User: The target is an ATPase from an Acidobacteriota bacterium, possibly a single domain of it: MIPCDVQRLAHELWDYAELKDKRILNDTHVNTVIDKFVIGQSTYYELLWEQLPARQRAALQALAHRGAAEIYSQTVREEFRLGPASSVQKALQSLDSQDILDRYRGEYFFLDPLLSCWIRTKAV

The starting minibinder has 92 residues: SSSRVRELARDIHENLGIDVELRAARDGDRIRVEVRLTDRETGESAPLRFTAKTAKEFRRAAAAAARHSKPGSETFALLFHLIVFSFARELQ

Predicted starting complex, target first:
């Protein structure tokens, strides 16, 4: 397993939280706290991942790597082997009901940006 | 209250010199939460207070916590986010 890059994770939290000033990302003491937090979450994410059906794992990978805007497109569905658009919608709805995703203005997003980062660092 | 939240609070204290106080109580069918951060070096102290019921409400509160910061308070905003996120995880 390749651990999530602390600097990349800090940027994800920053963007998710809509913070405007990124200077705290240069503070090594802040980065230590973030890194320890992410490491502590890894076992939880591994267990969660192992319990998800293959179609749901694929949908999360597509969302984490390509975002929400084109997740139903033929290009994204072929790249991530998501199946038909109706299957993608069912997977996303199930992930929403599990509190892994939330929905805003018709688009799904990760409630937990650390999980999104963790997924992007896994081997595909 | 939980070992995960206590561990995060210890890491914040040891690495940043910031004290974390978390209080939670039932308020009907909701939970009232107060988090206070205090920088031991500067004396700066700030609270975050909210009520929530569901996992999604707690995660939304964590996201909103970061937006309550003033310019120059980005460390507190991030820490509020991590603390509320960790607390919400422990409640599930």
């Amino acid at each position: 397993m390749i651990p999530c890059d602390v600097q990349r994770l800090a940027h994800e939290l920053w963007d998710y939280a809509e913070l405007k000033d990124k200077r705290i990302l240069n503070d090594t003491h802040v980065n230590t706290v973030i890194d320890k937090f992410v490491i502590g979450q890894s076992t939880y994410y591994e267990l969660l991942w192992e319990q998800l059906p293959a179609r749901q794992r694929a949908a999360l990978q597509a969302l984490a790597h390509r975002g929400a805007a084109e997740i139903y497109s033929q290009t994204v569905r072929e790249e991530f082997r998501l199946g038909p658009a109706s299957s993608v919608q069912k997977a996303l709805q199930s992930l929403d009901s599990q509190d892994i995703l939330d929905r805003y203005r018709g688009e799904y997003f990760f409630l937990d940006p650390l999980l999104s980062c963790w997924i992007r660092t896994k081997a595909v | 209250s939980s070992s995960r939240v206590r561990e995060l609070a210890r890491d914040i204290h040891e690495n940043l010199g910031i004290d974390v106080e978390l209080r939670a109580a039932r308020d009907g069918d909701r939970i009232r939460v107060e988090v206070r951060l205090t920088d031991r070096e500067t004396g700066e102290s700030a609270p975050l207070r909210f009520t929530a019921k569901t996992a999604k409400e707690f995660r939304r509160a964590a996201a909103a916590a970061a937006r309550h910061s003033k310019p120059g308070s980005e460390t507190f905003a991030l820490l509020f986010h991590l603390i509320v996120f960790s607390f919400a995880r422990e409640l599930q």

Where do they meet?

Model: Three binder helices cover a largely hydrophobic surface that includes target Leu13, Tyr16, Val33, Phe37 and Leu111. Around it, binder side chains form salt bridges with target Lys36, Asp96, Asp102 and Asp112. Every structure and binding verdict here comes from computation rather than experiment.

User: With that design as the baseline, what does Leu16Pro do in the binder's first helix?

Model: The variant is predicted to bind far worse. Leu16 rests against target His29, Val30 and Val33, whereas with proline the binder cannot be placed reliably. Proline lacks leucine's reach and may also distort the helix.

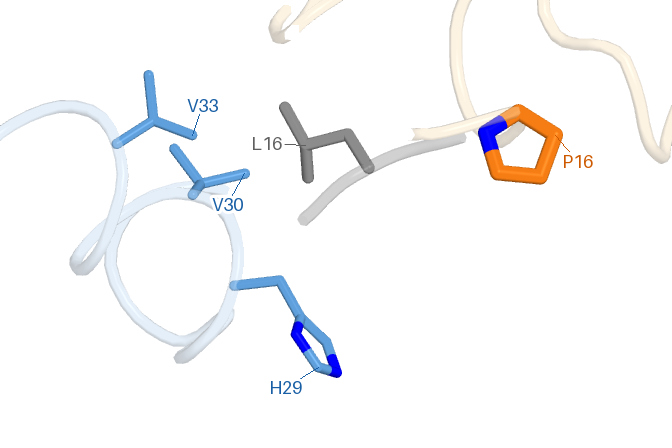
Leu16Pro, overlaid on the earlier pose beside target His29, Val30 and Val33, with the old side chain gray, the new one orange and target residues blue. The close-ups each come from a single predicted structure, whose polar contacts are dashed; the text counts only contacts that most of the models share.

User: And Leu16Met?

Model: It is less likely to bind, by the model, and its placement is also uncertain. Methionine is hydrophobic but unbranched and flexible, so the target's valines may favor leucine's particular shape.

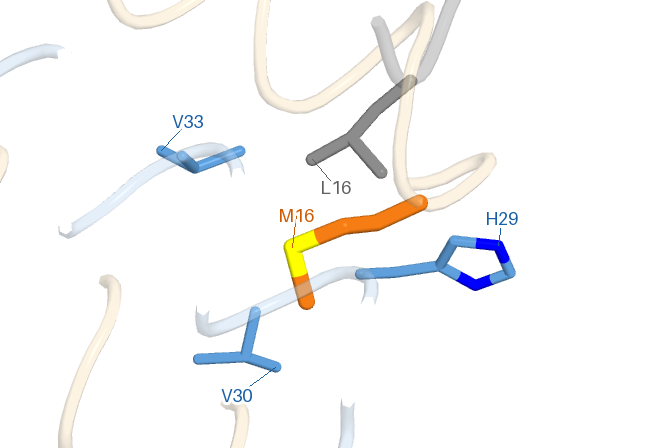
Leu16Met beside target His29, Val30 and Val33.

User: What about Leu78Phe, in the third helix?

Model: This underperforms in silico. Leucine touches target Ile24 and Ile34; phenylalanine keeps only Ile34, and the binder docks differently. The rigid ring may not fit the original arrangement.

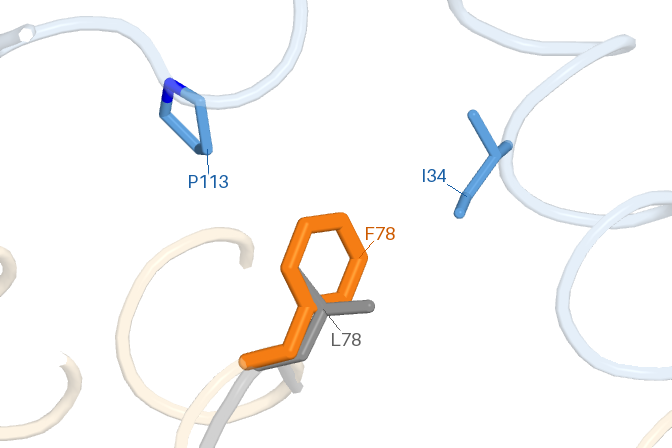
Leu78Phe near target Ile34 and Pro113, with the old binder overlaid on the new pose.

User: How does Arg89Lys fare, further along that helix?

Model: Binding is predicted to be weaker. Arginine lies against target Tyr44 and forms a salt bridge with Asp112, while lysine only grazes Gln41 as the binder shifts. Positive charge alone seems insufficient; arginine's reach and flat guanidinium group probably matter.

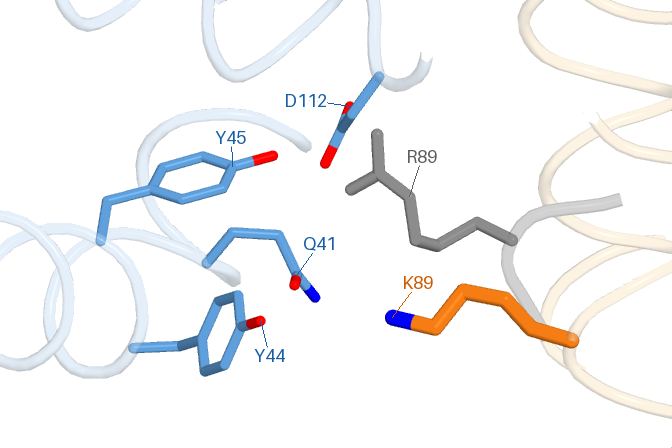
Arg89Lys among target Gln41, Tyr44, Tyr45 and Asp112.

User: Suppose Leu8Phe in the first helix comes with Ala63Gly in the second?

Model: The pair is predicted to be deleterious. Phe8 makes fuller contact with target Val33 and Phe37 than leucine does, but Gly63 gives up alanine's contact with target Tyr16. Glycine can also loosen a helix, though this variant cannot separate the two effects.

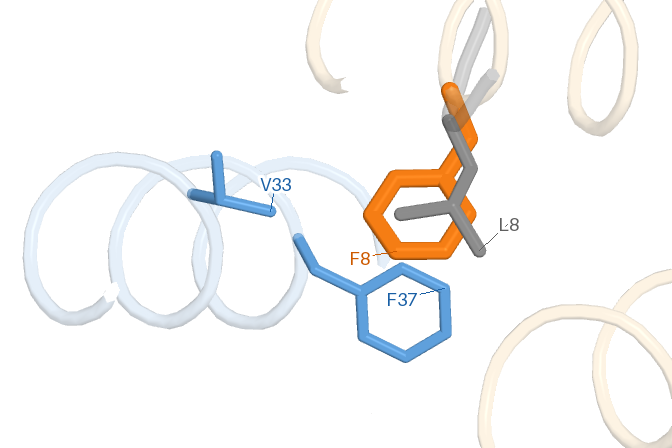
Leu8Phe beside target Val33 and Phe37.

User: What happens with Leu16His?

Model: It is far less likely to bind, by the model. No dependable placement emerges to replace leucine's fit against target His29, Val30 and Val33. A polar ring is probably a poor partner for those valines.

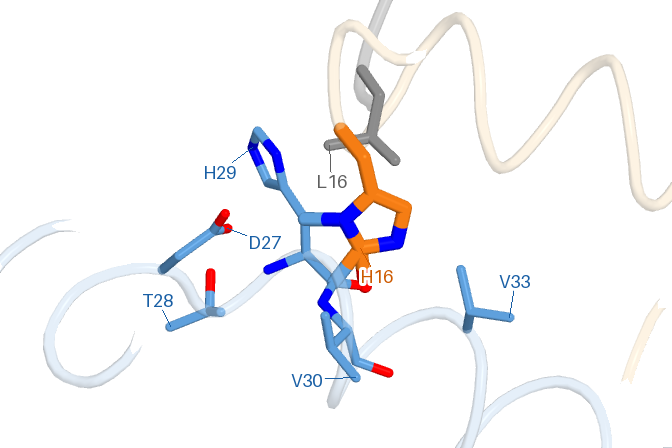
Leu16His near target Asp27, Thr28, His29, Val30 and Val33.

User: And Ile12Leu, one helical turn away?

Model: The variant is predicted to bind worse. Ile12 only brushes target Val33, yet with leucine the docking becomes uncertain. So light a contact does not explain the result.

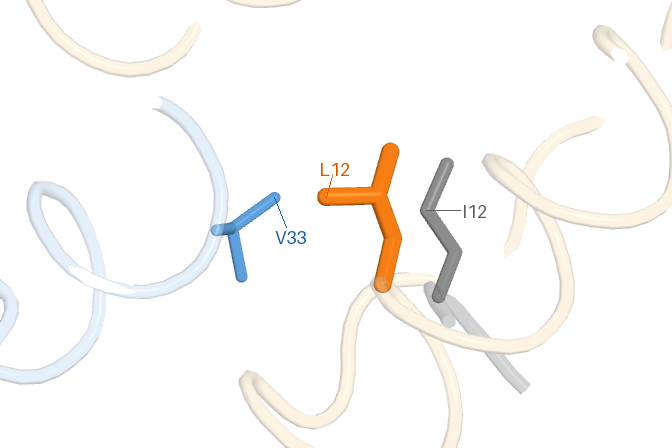
Ile12Leu beside target Val33.

User: What does Leu16Phe do?

Model: It underperforms badly in silico, again without a trustworthy placement. Phenylalanine is hydrophobic but bulkier and flatter than leucine. Taken with proline, methionine and histidine, this suggests that the patch at target His29, Val30 and Val33 selects for shape.

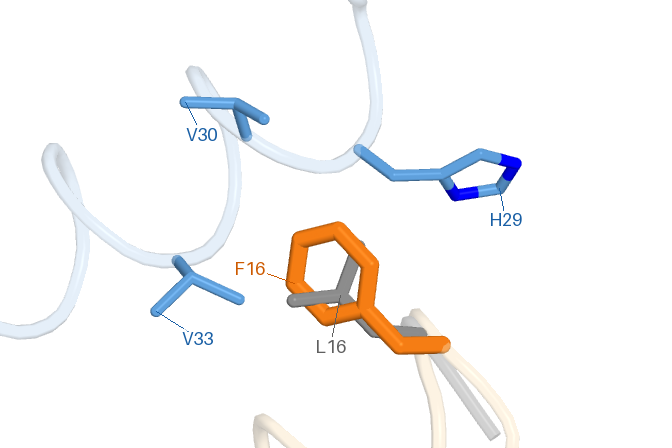
Leu16Phe beside target His29, Val30 and Val33.

User: How about Phe85Val, in the third helix?

Model: This is predicted to bind more tightly and becomes the baseline. Phenylalanine touches target Phe37 and Asp112, and valine keeps only Asp112. The binder shifts, however: its Arg4 gains a hydrogen bond to target Gln41, and its Arg59 reaches target Tyr16 and hydrogen-bonds to the backbone of Leu111. Some contacts go, including binder Ala66 with target Leu19, but the smaller side chain may let the helices settle more favorably.

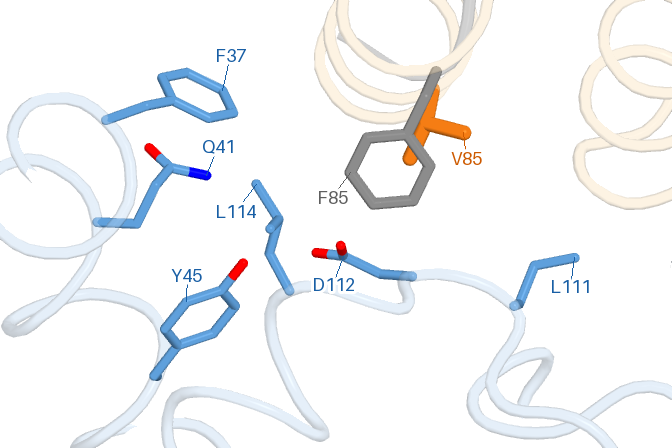
Phe85Val among target Phe37, Gln41, Tyr45, Leu111, Asp112 and Leu114.

User: With Val85 in place, what does His81Met do?

Model: It outperforms the baseline in silico and is carried forward. Histidine touches target Leu13; methionine keeps that contact and adds Pro113. A flexible, nonpolar chain plausibly suits this hydrophobic spot better than a polar ring. Binder Arg60 also picks up target Tyr104.

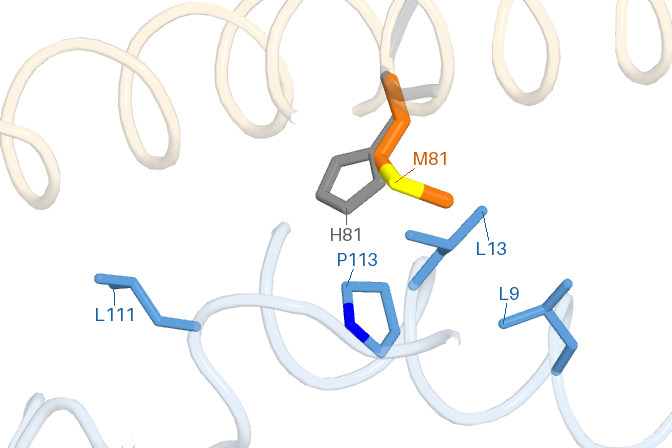
His81Met among target Leu9, Leu13, Leu111 and Pro113.

User: What about Arg4Lys together with Ala63Asp?

Model: The combination is predicted to bind more weakly. Arg4 lies against target Phe37 and Gly40 and hydrogen-bonds to Gln41, whereas lysine has just a hydrogen bond to the Gly40 backbone. Asp63 keeps target Tyr16 but loses Ala17, and brings charge to a spot held by a methyl group. Either mutation could be responsible.

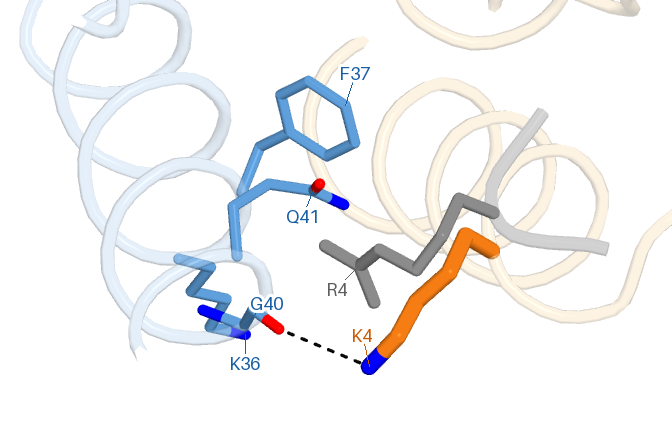
Arg4Lys near target Lys36, Phe37, Gly40 and Gln41.

User: And Arg4Pro with Ser69Phe, which lies in a binder loop?

Model: Together they are predicted to be deleterious. Pro4 retains target Phe37 but loses Gly40 and the hydrogen bond to Gln41. Ser69 hydrogen-bonds to target Arg23 through both backbone and side chain, while Phe69 finds no lasting partner. Both mutations remove polar contacts, so neither can be singled out.

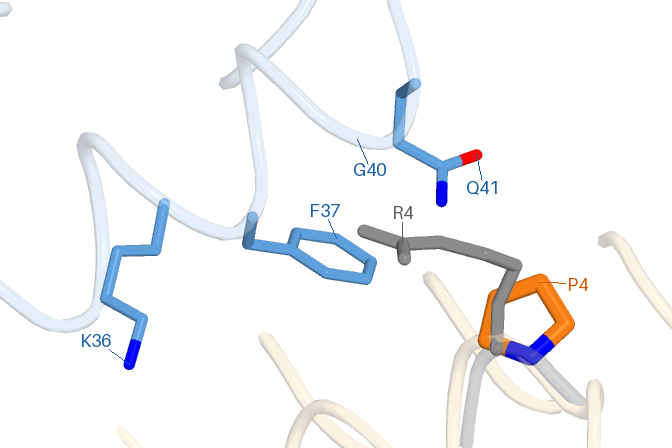
Arg4Pro near target Lys36, Phe37, Gly40 and Gln41.

User: What does Ala63Arg do by itself?

Model: By the model, it makes binding less likely. Alanine nestles against target Tyr16 and Ala17, but arginine merely skims Glu12. Binder Arg59 also loses target Tyr16, and binder Arg67 loses its hydrogen bond to the target's Ala17 backbone. The spot seems to suit a small nonpolar side chain, consistent with the glycine and aspartate variants.

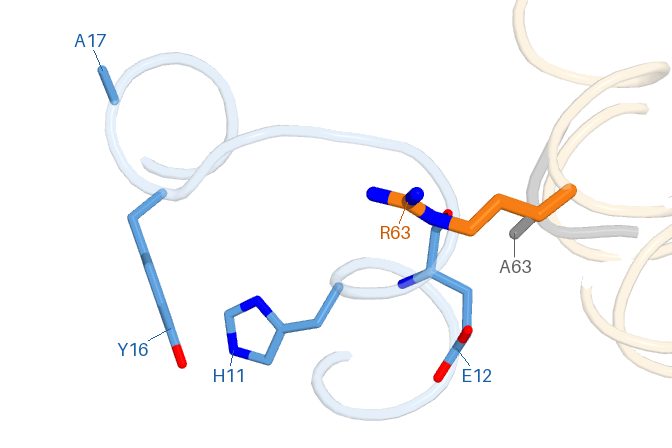
Ala63Arg near target His11, Glu12, Tyr16 and Ala17.

User: How does Leu8Met fare alongside Ala55Lys, in the second helix?

Model: The pair is predicted to bind better, and both mutations join the baseline. Met8 preserves leucine's contact with target Phe37. Lys55 lies against target Leu111, probably using its long aliphatic stem, where alanine only grazes Asp99 and Leu111. Binder Ile12 gains target Phe37 and binder Arg60 hydrogen-bonds to target Tyr16, although binder Asp11 loses its salt bridge with target Lys36. The credit cannot be divided between the mutations.

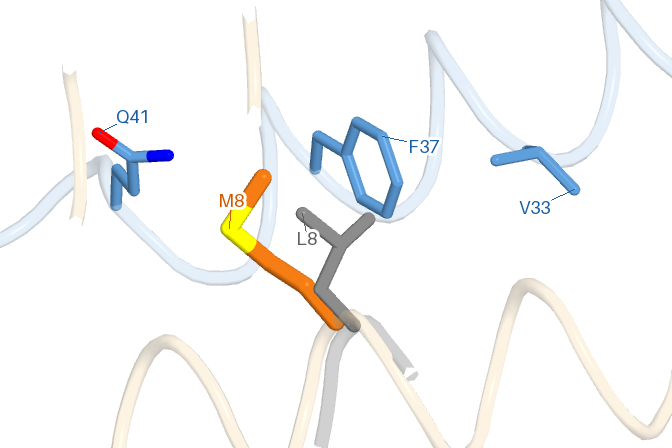
Leu8Met near target Val33, Phe37 and Gln41.

User: What happens with Leu78Arg?

Model: It is predicted to bind much more weakly. In this baseline, Leu78 sits among target Leu9, Leu13 and Leu25. Arginine instead forms a salt bridge with target Asp27, touches Val30 and hydrogen-bonds to Asn31. The binder shifts, and its Arg59 and Arg60 lose their hold on target Tyr16. The new polar contacts apparently cannot make up for leaving the leucine cluster.

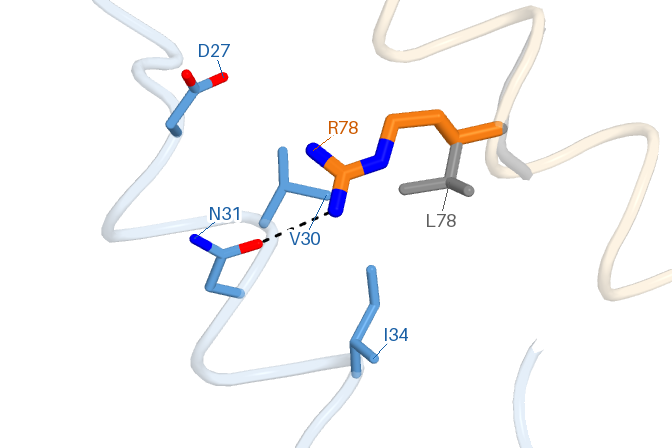
Leu78Arg near target Asp27, Val30, Asn31 and Ile34, with the old binder overlaid on the new pose.

User: And Arg67Ala, in the second helix?

Model: That variant underperforms in silico. Arginine rests on target Ala17, hydrogen-bonds to its backbone and forms a salt bridge with Glu18. Alanine can make neither bond and only brushes target Leu19, which likely leaves this end of the helix less well anchored.

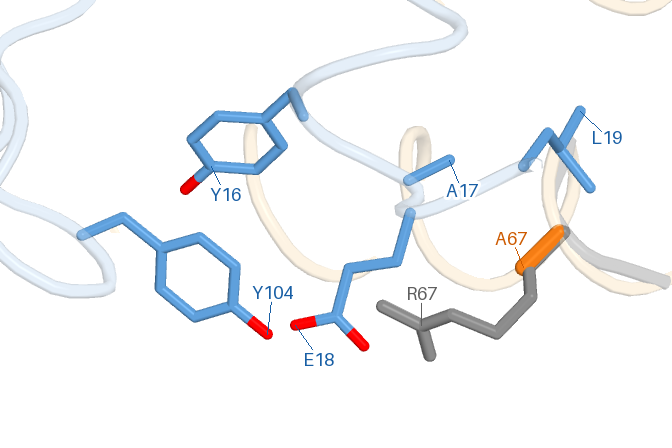
Arg67Ala near target Tyr16, Ala17, Glu18, Leu19 and Tyr104.

User: Which design is best overall?

Model: The one carrying Leu8Met, Ala55Lys, His81Met and Phe85Val. It is predicted to bind far better than the start, with a confidently modelled interface: SSSRVREMARDIHENLGIDVELRAARDGDRIRVEVRLTDRETGESAPLRFTAKTKKEFRRAAAAAARHSKPGSETFALLFMLIVVSFARELQ

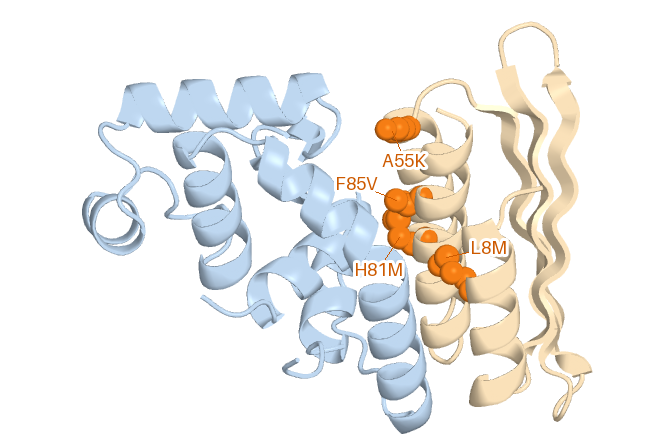
The final complex, with the target pale blue, the binder pale orange and side chains that differ from the start as orange spheres.

User: So what does this target want from a binder?

Model: The predictions favor a closely fitted hydrophobic center. That means leucine at binder position 16 against target Val30 and Val33, leucine at 78 in the target's leucine cluster, and methionine at 81 against target Leu13 and Pro113. Smaller side chains are favored at binder positions 63 and 85: alanine against target Tyr16 and Ala17, and valine beside target Leu111 and Asp112. Isoleucine is preferred to leucine at binder position 12.

Around the edge, they favor binder Arg67 for target Ala17 and Glu18, and binder Arg89 for target Tyr44 and Asp112. Binder Lys56, Arg59 and Arg60 add salt bridges or hydrogen bonds, though no variant tests them. Support for binder Met8, Lys55, Arg4 and Ser69 comes only from paired mutations.

The predictions argue against rings at binder positions 16 and 78, charge at 63 and 78, and removing the arginines at 67 and 89. Even conservative swaps such as Leu16Met and Arg89Lys are predicted to weaken binding.